The target was ARAD1C33550p.

Target sequence: MSTKDKVEQYIKEHKVFIASKSYCPFCKRAKDLLRSLDVEFFAIELDQIPDGAEIQDILEEITKQRTVPNIFINGVHVGGCDDLFKAHDSGKLKELLGQ

Starting minibinder: SNNRMVSLDEMLSAMRGVLKELGLEDEMWTDHFIEHYRRKFEEKFGKGAEPTEDQLRDFLAEAMWGSPEPSSDSKEFMRMLKRHLQ

Structure prediction before any mutation:
């Protein structure tokens, strides 16, 4: 399975997918928001896996966003931590989740 | 204050302040976190170096968010960091 196929699978198969880095405070902040809302997510820690740099390159190609957190909900690219908080504050997060 | 030199200890102290402001200090301000950023700082700049605030901004953007290009997240963090560097 190519790394591109893995990335597409992560986005397709998980209601919430987060590309993350373990030493990033804003990744933790995004995860903490989701936890406070009782929303499950699947996160990969790009700094802890061998193909993390390639995954980041692929995500940048797909989304034009290189930075983490890089957040997808039901296959829709949400963006980073600020984008997630804005979606929450506007009510769009509930729509994206199908709630 | 504009583009002044920043030591490793000043950076770490300011980062701690930002984590506290975000409510993340208890969970993220660990020996592991501190050593991670100390090691990356020294790899980039050398031991005892005092990069400028602009150099530090680019370093932290890459180290934390994975890209030197600014994002709204990295800009918010750097704004907070600058306050704690004062």
């Amino acid at each position: 399975m190519s790394t591109k196929d893995k990335v597409e699978q992560y986005i397709k198969e998980h209601k919430v997918f987060i590309a993350s880095k373990s030493y990033c405070p804003f990744c933790k902040r995004a995860k903490d928001l989701l936890r406070s809302l009782d929303v499950e997510f699947f996160a990969i820690e790009l700094d802890q896996i061998p193909d993390g740099a390639e995954i980041q390159d692929i995500l940048e190609e797909i989304t034009k966003q290189r930075t983490v957190p890089n957040i997808f909900i039901n296959g829709v690219h949400v963006g980073g931590c600020d984008d997630l908080f804005k979606a929450h504050d506007s009510g769009k997060l509930k729509e994206l989740l199908g709630q | 204050s504009n583009n002044r030199m920043v030591s490793l200890d000043e950076m770490l102290s300011a980062m701690r302040g930002v984590l506290k402001e975000l409510g993340l200090e208890d969970e993220m301000w660990t020996d592991h976190f501190i050593e991670h950023y100390r090691r990356k700082f020294e790899e980039k700049f050398g031991k005892g170096a005092e990069p400028t605030e602009d150099q530090l901004r680019d370093f932290l953007a890459e180290a934390m968010w994975g890209s030197p290009e600014p994002s709204s997240d990295s800009k918010e963090f750097m704004r907070m960091l600058k306050r704690h560097l004062q």

All structures, and the effect of every substitution, were computed predictions rather than measurements.

## Variant 1: Gly66Glu

Gly66Glu weakened the modelled interaction relative to the starting design, which remained the template. In a binder loop, Gly66 had made a backbone hydrogen bond to target Gln56. Glutamate instead formed a salt bridge with target Lys21 and a backbone hydrogen bond to target Arg66, while neighbouring binder Trp65 lost its backbone pairing with target Val68. The new charge pair probably could not make up for the disturbed backbone.

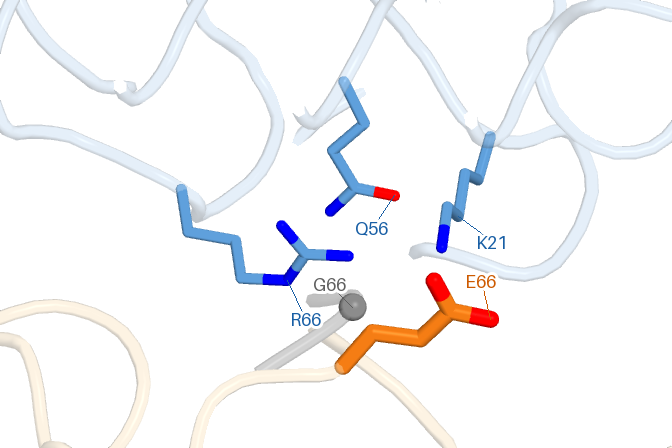
Gly66Glu with target Lys21, Gln56 and Arg66, showing the old residue in gray, the new one in orange and the target's residues in blue. Dashes in these pictures mark polar contacts in a single prediction; the text counts only contacts that most of the models share.

## Variant 2: Met28Tyr + Trp65Gln

Met28Tyr + Trp65Gln ranked lower than the template. Tyrosine in helix 2 kept methionine's packing against target Pro25 and Lys28. Glutamine in helix 4 still lay against target Phe26 and Thr67, kept the backbone pairing with target Val68 and added a hydrogen bond there. However, binder Leu24, Phe33 and Glu76 each lost some packing. Removing an aromatic surface beside target Phe26 may have hurt, but neither substitution was tested alone.

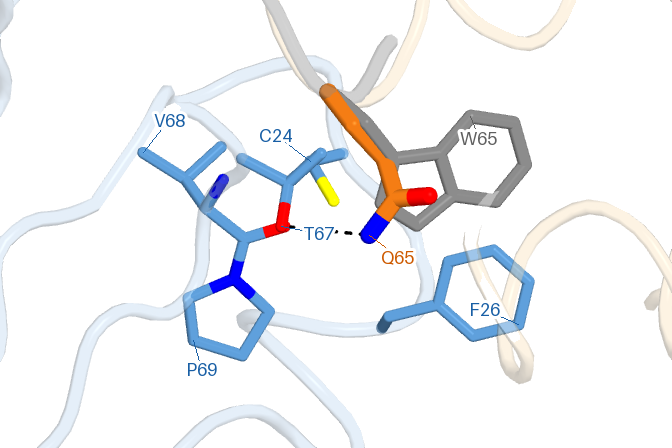
Trp65Gln with target Cys24, Phe26, Thr67, Val68 and Pro69.

## Variant 3: Leu19Trp + Met28Glu

Computed binding went down with Leu19Trp + Met28Glu. Tryptophan in helix 1 rested on target Pro25 as leucine had, whereas binder Glu28 lost that proline and touched only target Lys28. Binder Glu27 also lost its salt bridge to this lysine. Either the added bulk or the adjacent acids could have unsettled this patch.

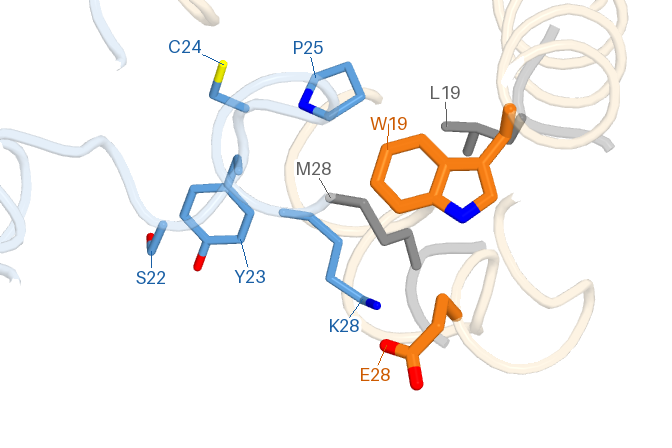
Leu19Trp + Met28Glu beside target Tyr23, Pro25 and Lys28.

## Variant 4: Glu76Arg

Glu76Arg left the ranking about level and was not kept. In helix 5, glutamate had formed a salt bridge with target Arg29. Arginine paired with target Asp82 instead, and both side chains leaned on target Phe26. With oppositely charged partners within reach, this position seemed able to trade one bridge for another.

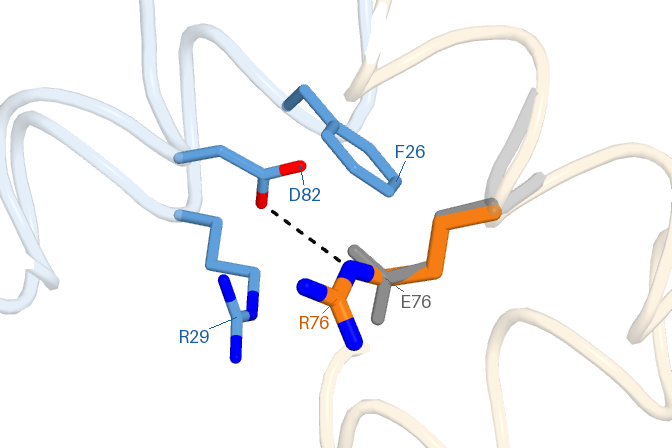
Glu76Arg with target Phe26, Arg29 and Asp82.

## Variant 5: Phe33Leu + Asp73Leu

Phe33Leu + Asp73Leu made the design far less likely to bind, by the model. In helix 3, phenylalanine had packed against target Tyr23, which the smaller leucine hardly reached. In helix 5, aspartate had hydrogen-bonded to the backbone of target Cys81 and Asp82, where leucine offered only packing. Two separate parts of the interface thus lost contacts at once.

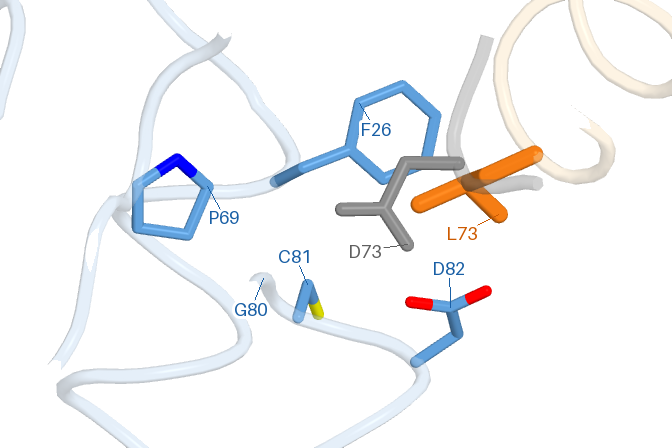
Asp73Leu with target Phe26, Pro69, Gly80, Cys81 and Asp82.

## Variant 6: Asp73Leu

Asp73Leu alone ranked below the template. Leucine touched target Phe26, Cys81 and Asp82, but the hydrogen bonds were again missing. Those last two target residues begin a helix, where exposed backbone NH groups typically welcome a carboxylate, which likely explains the preference for aspartate. The drop was smaller than in variant 5, suggesting that Phe33Leu had added a cost there.

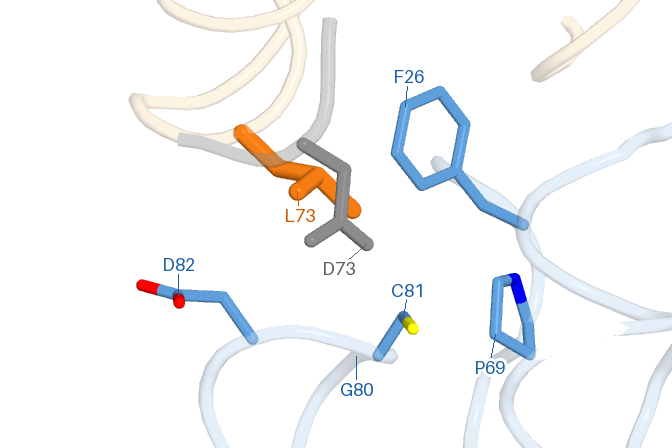
Asp73Leu as a single substitution, beside target Phe26, Cys81 and Asp82.

## Variant 7: Ser67Asp + Glu76Arg

The modelled interaction got weaker with Ser67Asp + Glu76Arg. In the binder loop, aspartate kept serine's contact with target Arg66 and added target Thr67. Binder Arg76 lost glutamate's packing on target Phe26 and sat near the like charge of target Arg29, this time without a salt bridge. Since Glu76Arg alone had been neutral, Ser67Asp or the combination was the likely cause.

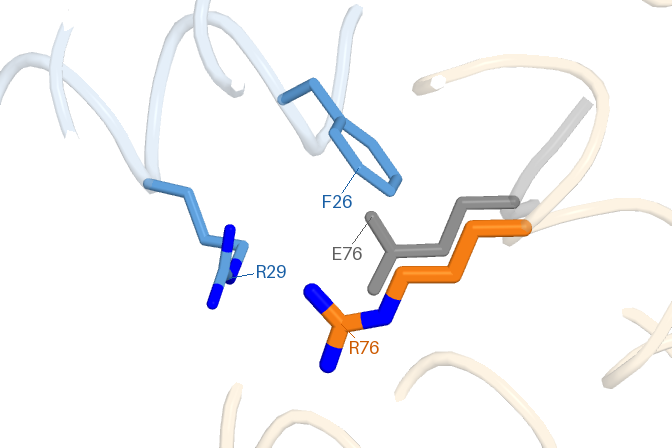
Glu76Arg next to target Phe26 and Arg29.

## Variant 8: Leu24Ala

Leu24Ala lowered computed binding. From helix 2, leucine had covered both target Pro25 and Lys28, while alanine reached only the lysine. New contacts from binder Met28 and Gly66 apparently did not compensate for leaving the nonpolar proline ring less covered.

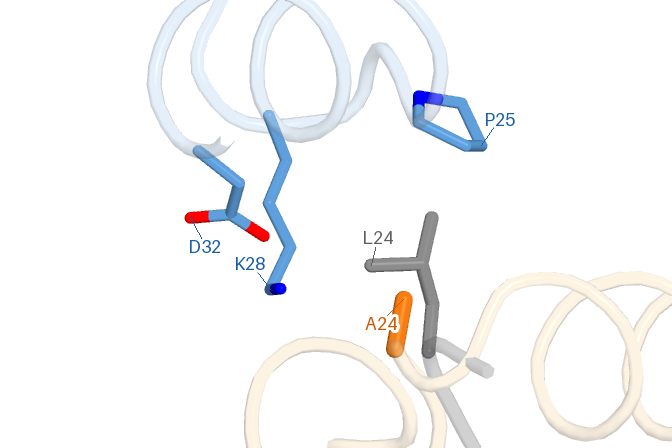
Leu24Ala with target Pro25, Lys28 and Asp32.

## Variant 9: Leu19Gln

By the model, Leu19Gln was less likely to bind than the template. Leucine in helix 1 had sat against target Pro25, but glutamine only grazed it, and no other contact changed. A proline ring offers an amide nothing to hydrogen-bond with, so a hydrophobic partner probably suited it better.

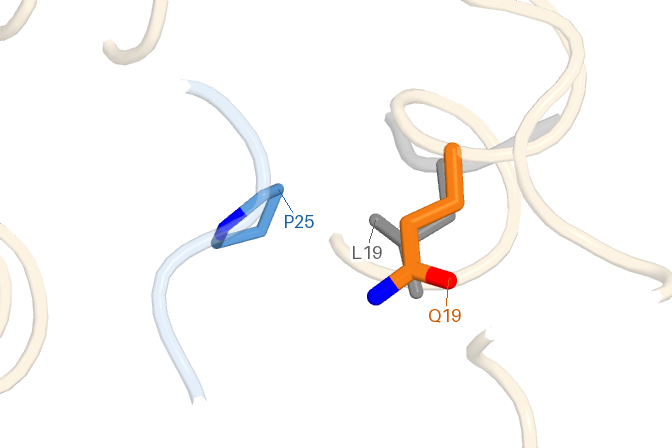
Leu19Gln beside target Pro25.

## Variant 10: Leu19Ile + His32Glu

Leu19Ile + His32Glu ranked higher and became the new template. Isoleucine preserved the hydrophobic contact with target Pro25. In helix 3, histidine had packed against target Tyr23 and hydrogen-bonded to it, whereas glutamate made only marginal contact in this structure. The contacts did not explain the gain, and neither substitution could be credited separately.

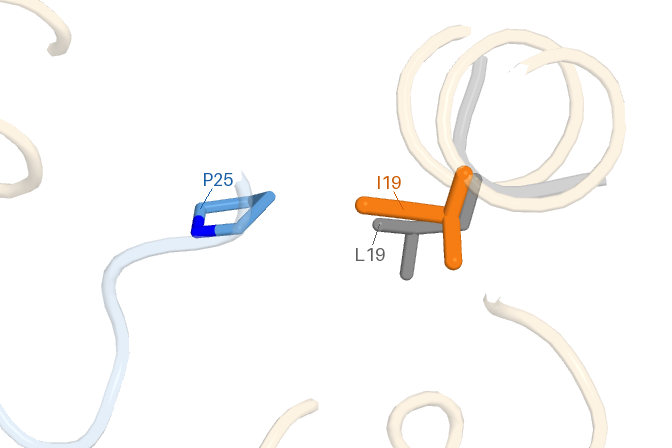
Leu19Ile beside target Pro25.

## Variant 11: Tyr37Ile

Computed binding fell sharply with Tyr37Ile. This helix 3 tyrosine had both packed against target Tyr23 and hydrogen-bonded to its backbone, while isoleucine made no lasting contact. Binder Ile19 also came away from target Pro25, although binder Trp65 and Ser71 gained contacts. A short, branched side chain presumably lacked both the reach and the hydroxyl needed here.

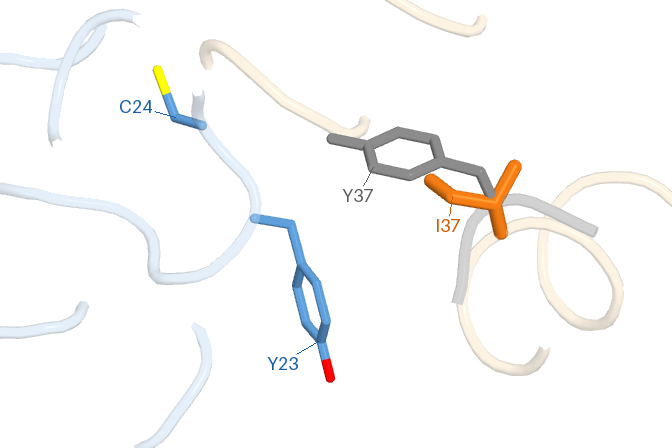
Tyr37Ile with target Tyr23 and Cys24.

## Variant 12: Ala61Tyr

Ala61Tyr made the modelled interaction much stronger and was carried forward. Neither alanine nor tyrosine at this helix 4 position touched the target consistently. Nearby, binder Trp65 gained packing against target Cys24, and binder Gly66 gained a backbone hydrogen bond to target Arg66. The larger side chain may have braced the end of the helix and the following loop, though no direct contact accounted for so large a gain.

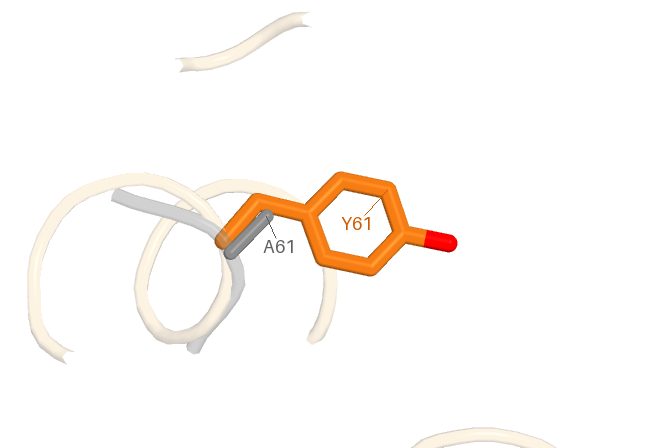
Ala61Tyr, with no target residue near enough to be drawn.

## Variant 13: Trp65Phe

With Trp65Phe, computed binding went up, and the template was updated. The smaller ring in helix 4 kept its contacts with target Cys24 and Phe26, and the backbone stayed paired with target Val68. It gave up target Thr67, which binder Ser71 picked up, while binder Met64 gained target Cys24. Binder Gly66 and Ser72 each lost a hydrogen bond, so the benefit may have come from a better nonpolar fit.

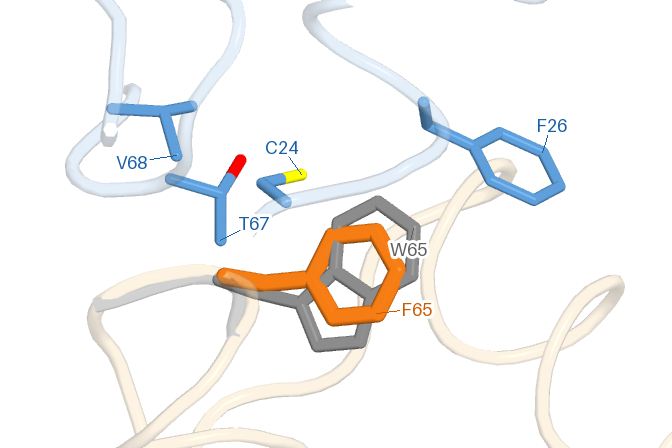
Trp65Phe with target Cys24, Phe26, Thr67 and Val68.

## Variant 14: Gln55Glu

Gln55Glu ranked about the same as the template and was not adopted. Neither side chain at this helix 4 position had a steady target contact. Binder Glu32, which by now packed against and hydrogen-bonded to target Tyr23 in the template, lost both interactions, suggesting that they contributed little.

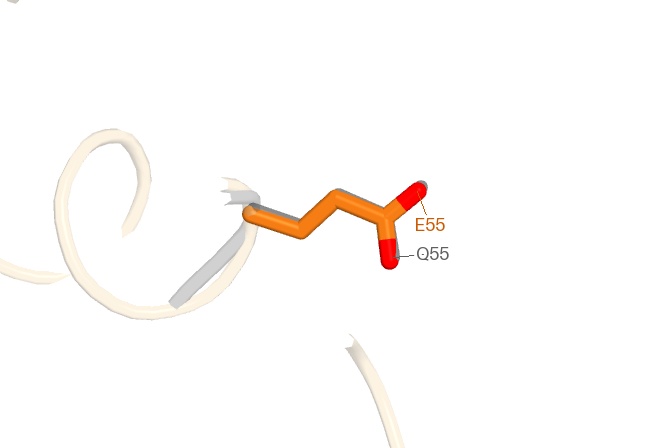
Gln55Glu, with no target residue close enough to appear.

## Variant 15: Met28Glu + Ala63Glu

The modelled interaction was essentially unchanged by Met28Glu + Ala63Glu, so the template stayed. Binder Glu28 lost methionine's contact with target Tyr23 but held target Lys28 and, unlike in variant 3, target Pro25. Binder Glu27 again lost its salt bridge. In helix 4, alanine had only brushed target Lys21, whereas glutamate made a backbone hydrogen bond to it. Gains and losses may have cancelled, or each may have been small.

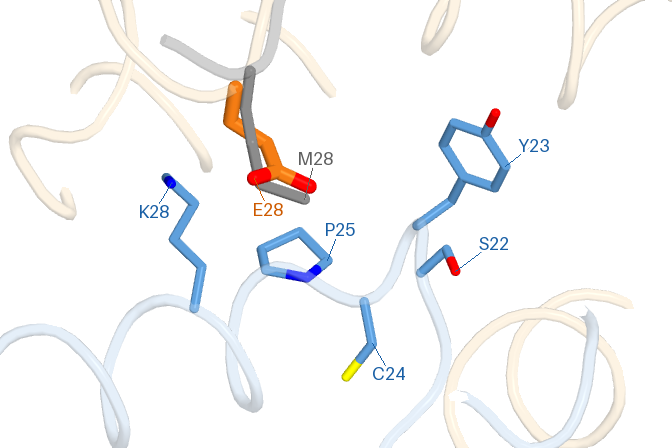
Met28Glu with target Ser22, Tyr23, Cys24, Pro25 and Lys28.

## Variant 16: Phe77Tyr

Phe77Tyr was about as likely to bind as the template, by the model, and was not retained. Both rings packed against target Phe26 from helix 5, and the added hydroxyl found no target partner. Binder Phe33 gained target Pro25, while binder Glu32 let go of target Tyr23. Keeping the aromatic ring seemed to be enough.

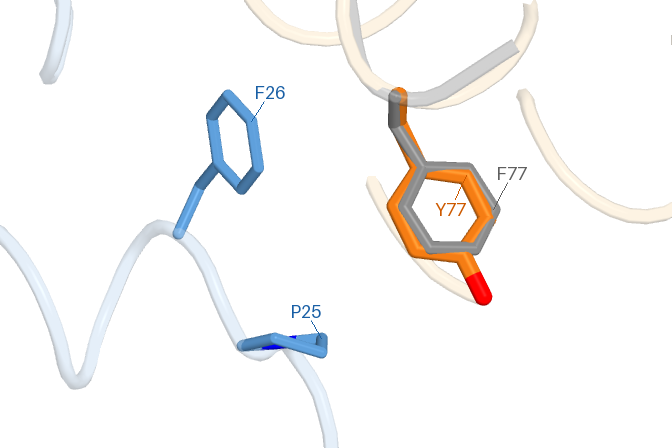
Phe77Tyr with target Pro25 and Phe26.

## Variant 17: Met64Val

Computed binding held roughly steady with Met64Val, leaving the template as it was. Methionine in helix 4 had touched target Cys24 and Pro25, and valine kept only the cysteine. Binder Phe65 took over from binder Ser71 against target Thr67. The proline was probably covered well enough by other binder side chains.

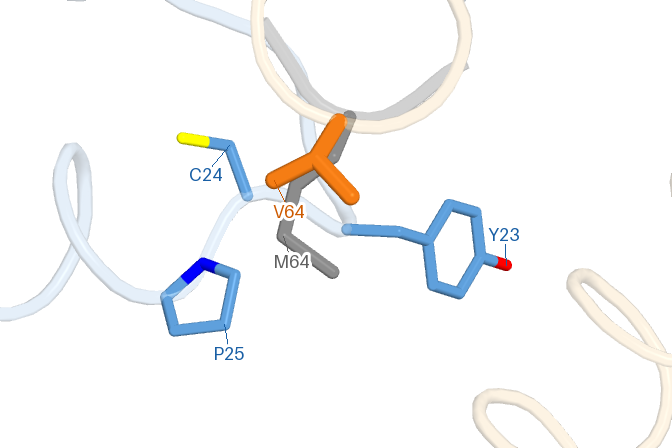
Met64Val with target Tyr23, Cys24 and Pro25.

## The final design and what the predictions favored

The best design was variant 13, which carried Leu19Ile + His32Glu + Ala61Tyr + Trp65Phe. It ranked far higher than the starting design, and its interface was predicted with confidence.

Final sequence: SNNRMVSLDEMLSAMRGVIKELGLEDEMWTDEFIEHYRRKFEEKFGKGAEPTEDQLRDFLYEAMFGSPEPSSDSKEFMRMLKRHLQ

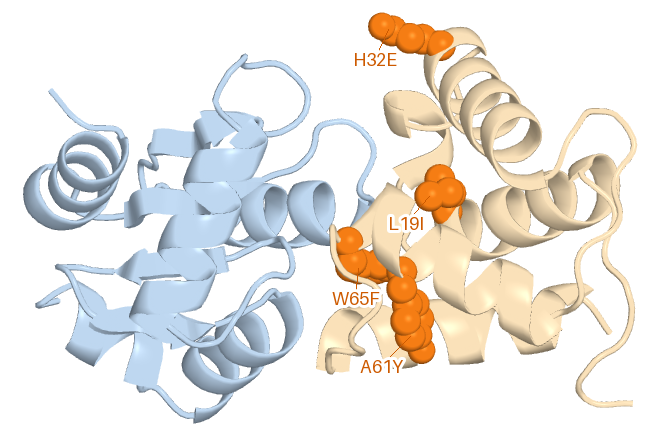
The whole final complex, with the target in pale blue, the binder in pale orange and the side chains that differ from the start as orange spheres.

The predictions favored hydrophobic and aromatic cover over the target stretch from Tyr23 to Phe26. Target Pro25 was best served by aliphatic side chains of sufficient reach, here binder Ile19 and Leu24. Target Tyr23 favored binder Tyr37, with its ring and hydroxyl, and probably an aromatic at binder position 33. Against target Phe26, phenylalanine outranked tryptophan at binder position 65, and either phenylalanine or tyrosine served at 77. Tyrosine at binder position 61 was strongly favored, apparently for an indirect role.

The polar contacts that seemed to matter most involved the target's backbone: binder Tyr37 with target Tyr23, binder Phe65 with target Val68, and binder Asp73 with target Cys81 and Asp82. Salt bridges looked more negotiable, and binder positions 55, 64 and 76 each tolerated the single substitution tried.

In the binder, the predictions argued against a polar residue at 19, shorter side chains at 24 or 37, a nonpolar replacement for Asp73, and an acidic residue at loop position 66 or, less certainly, 67.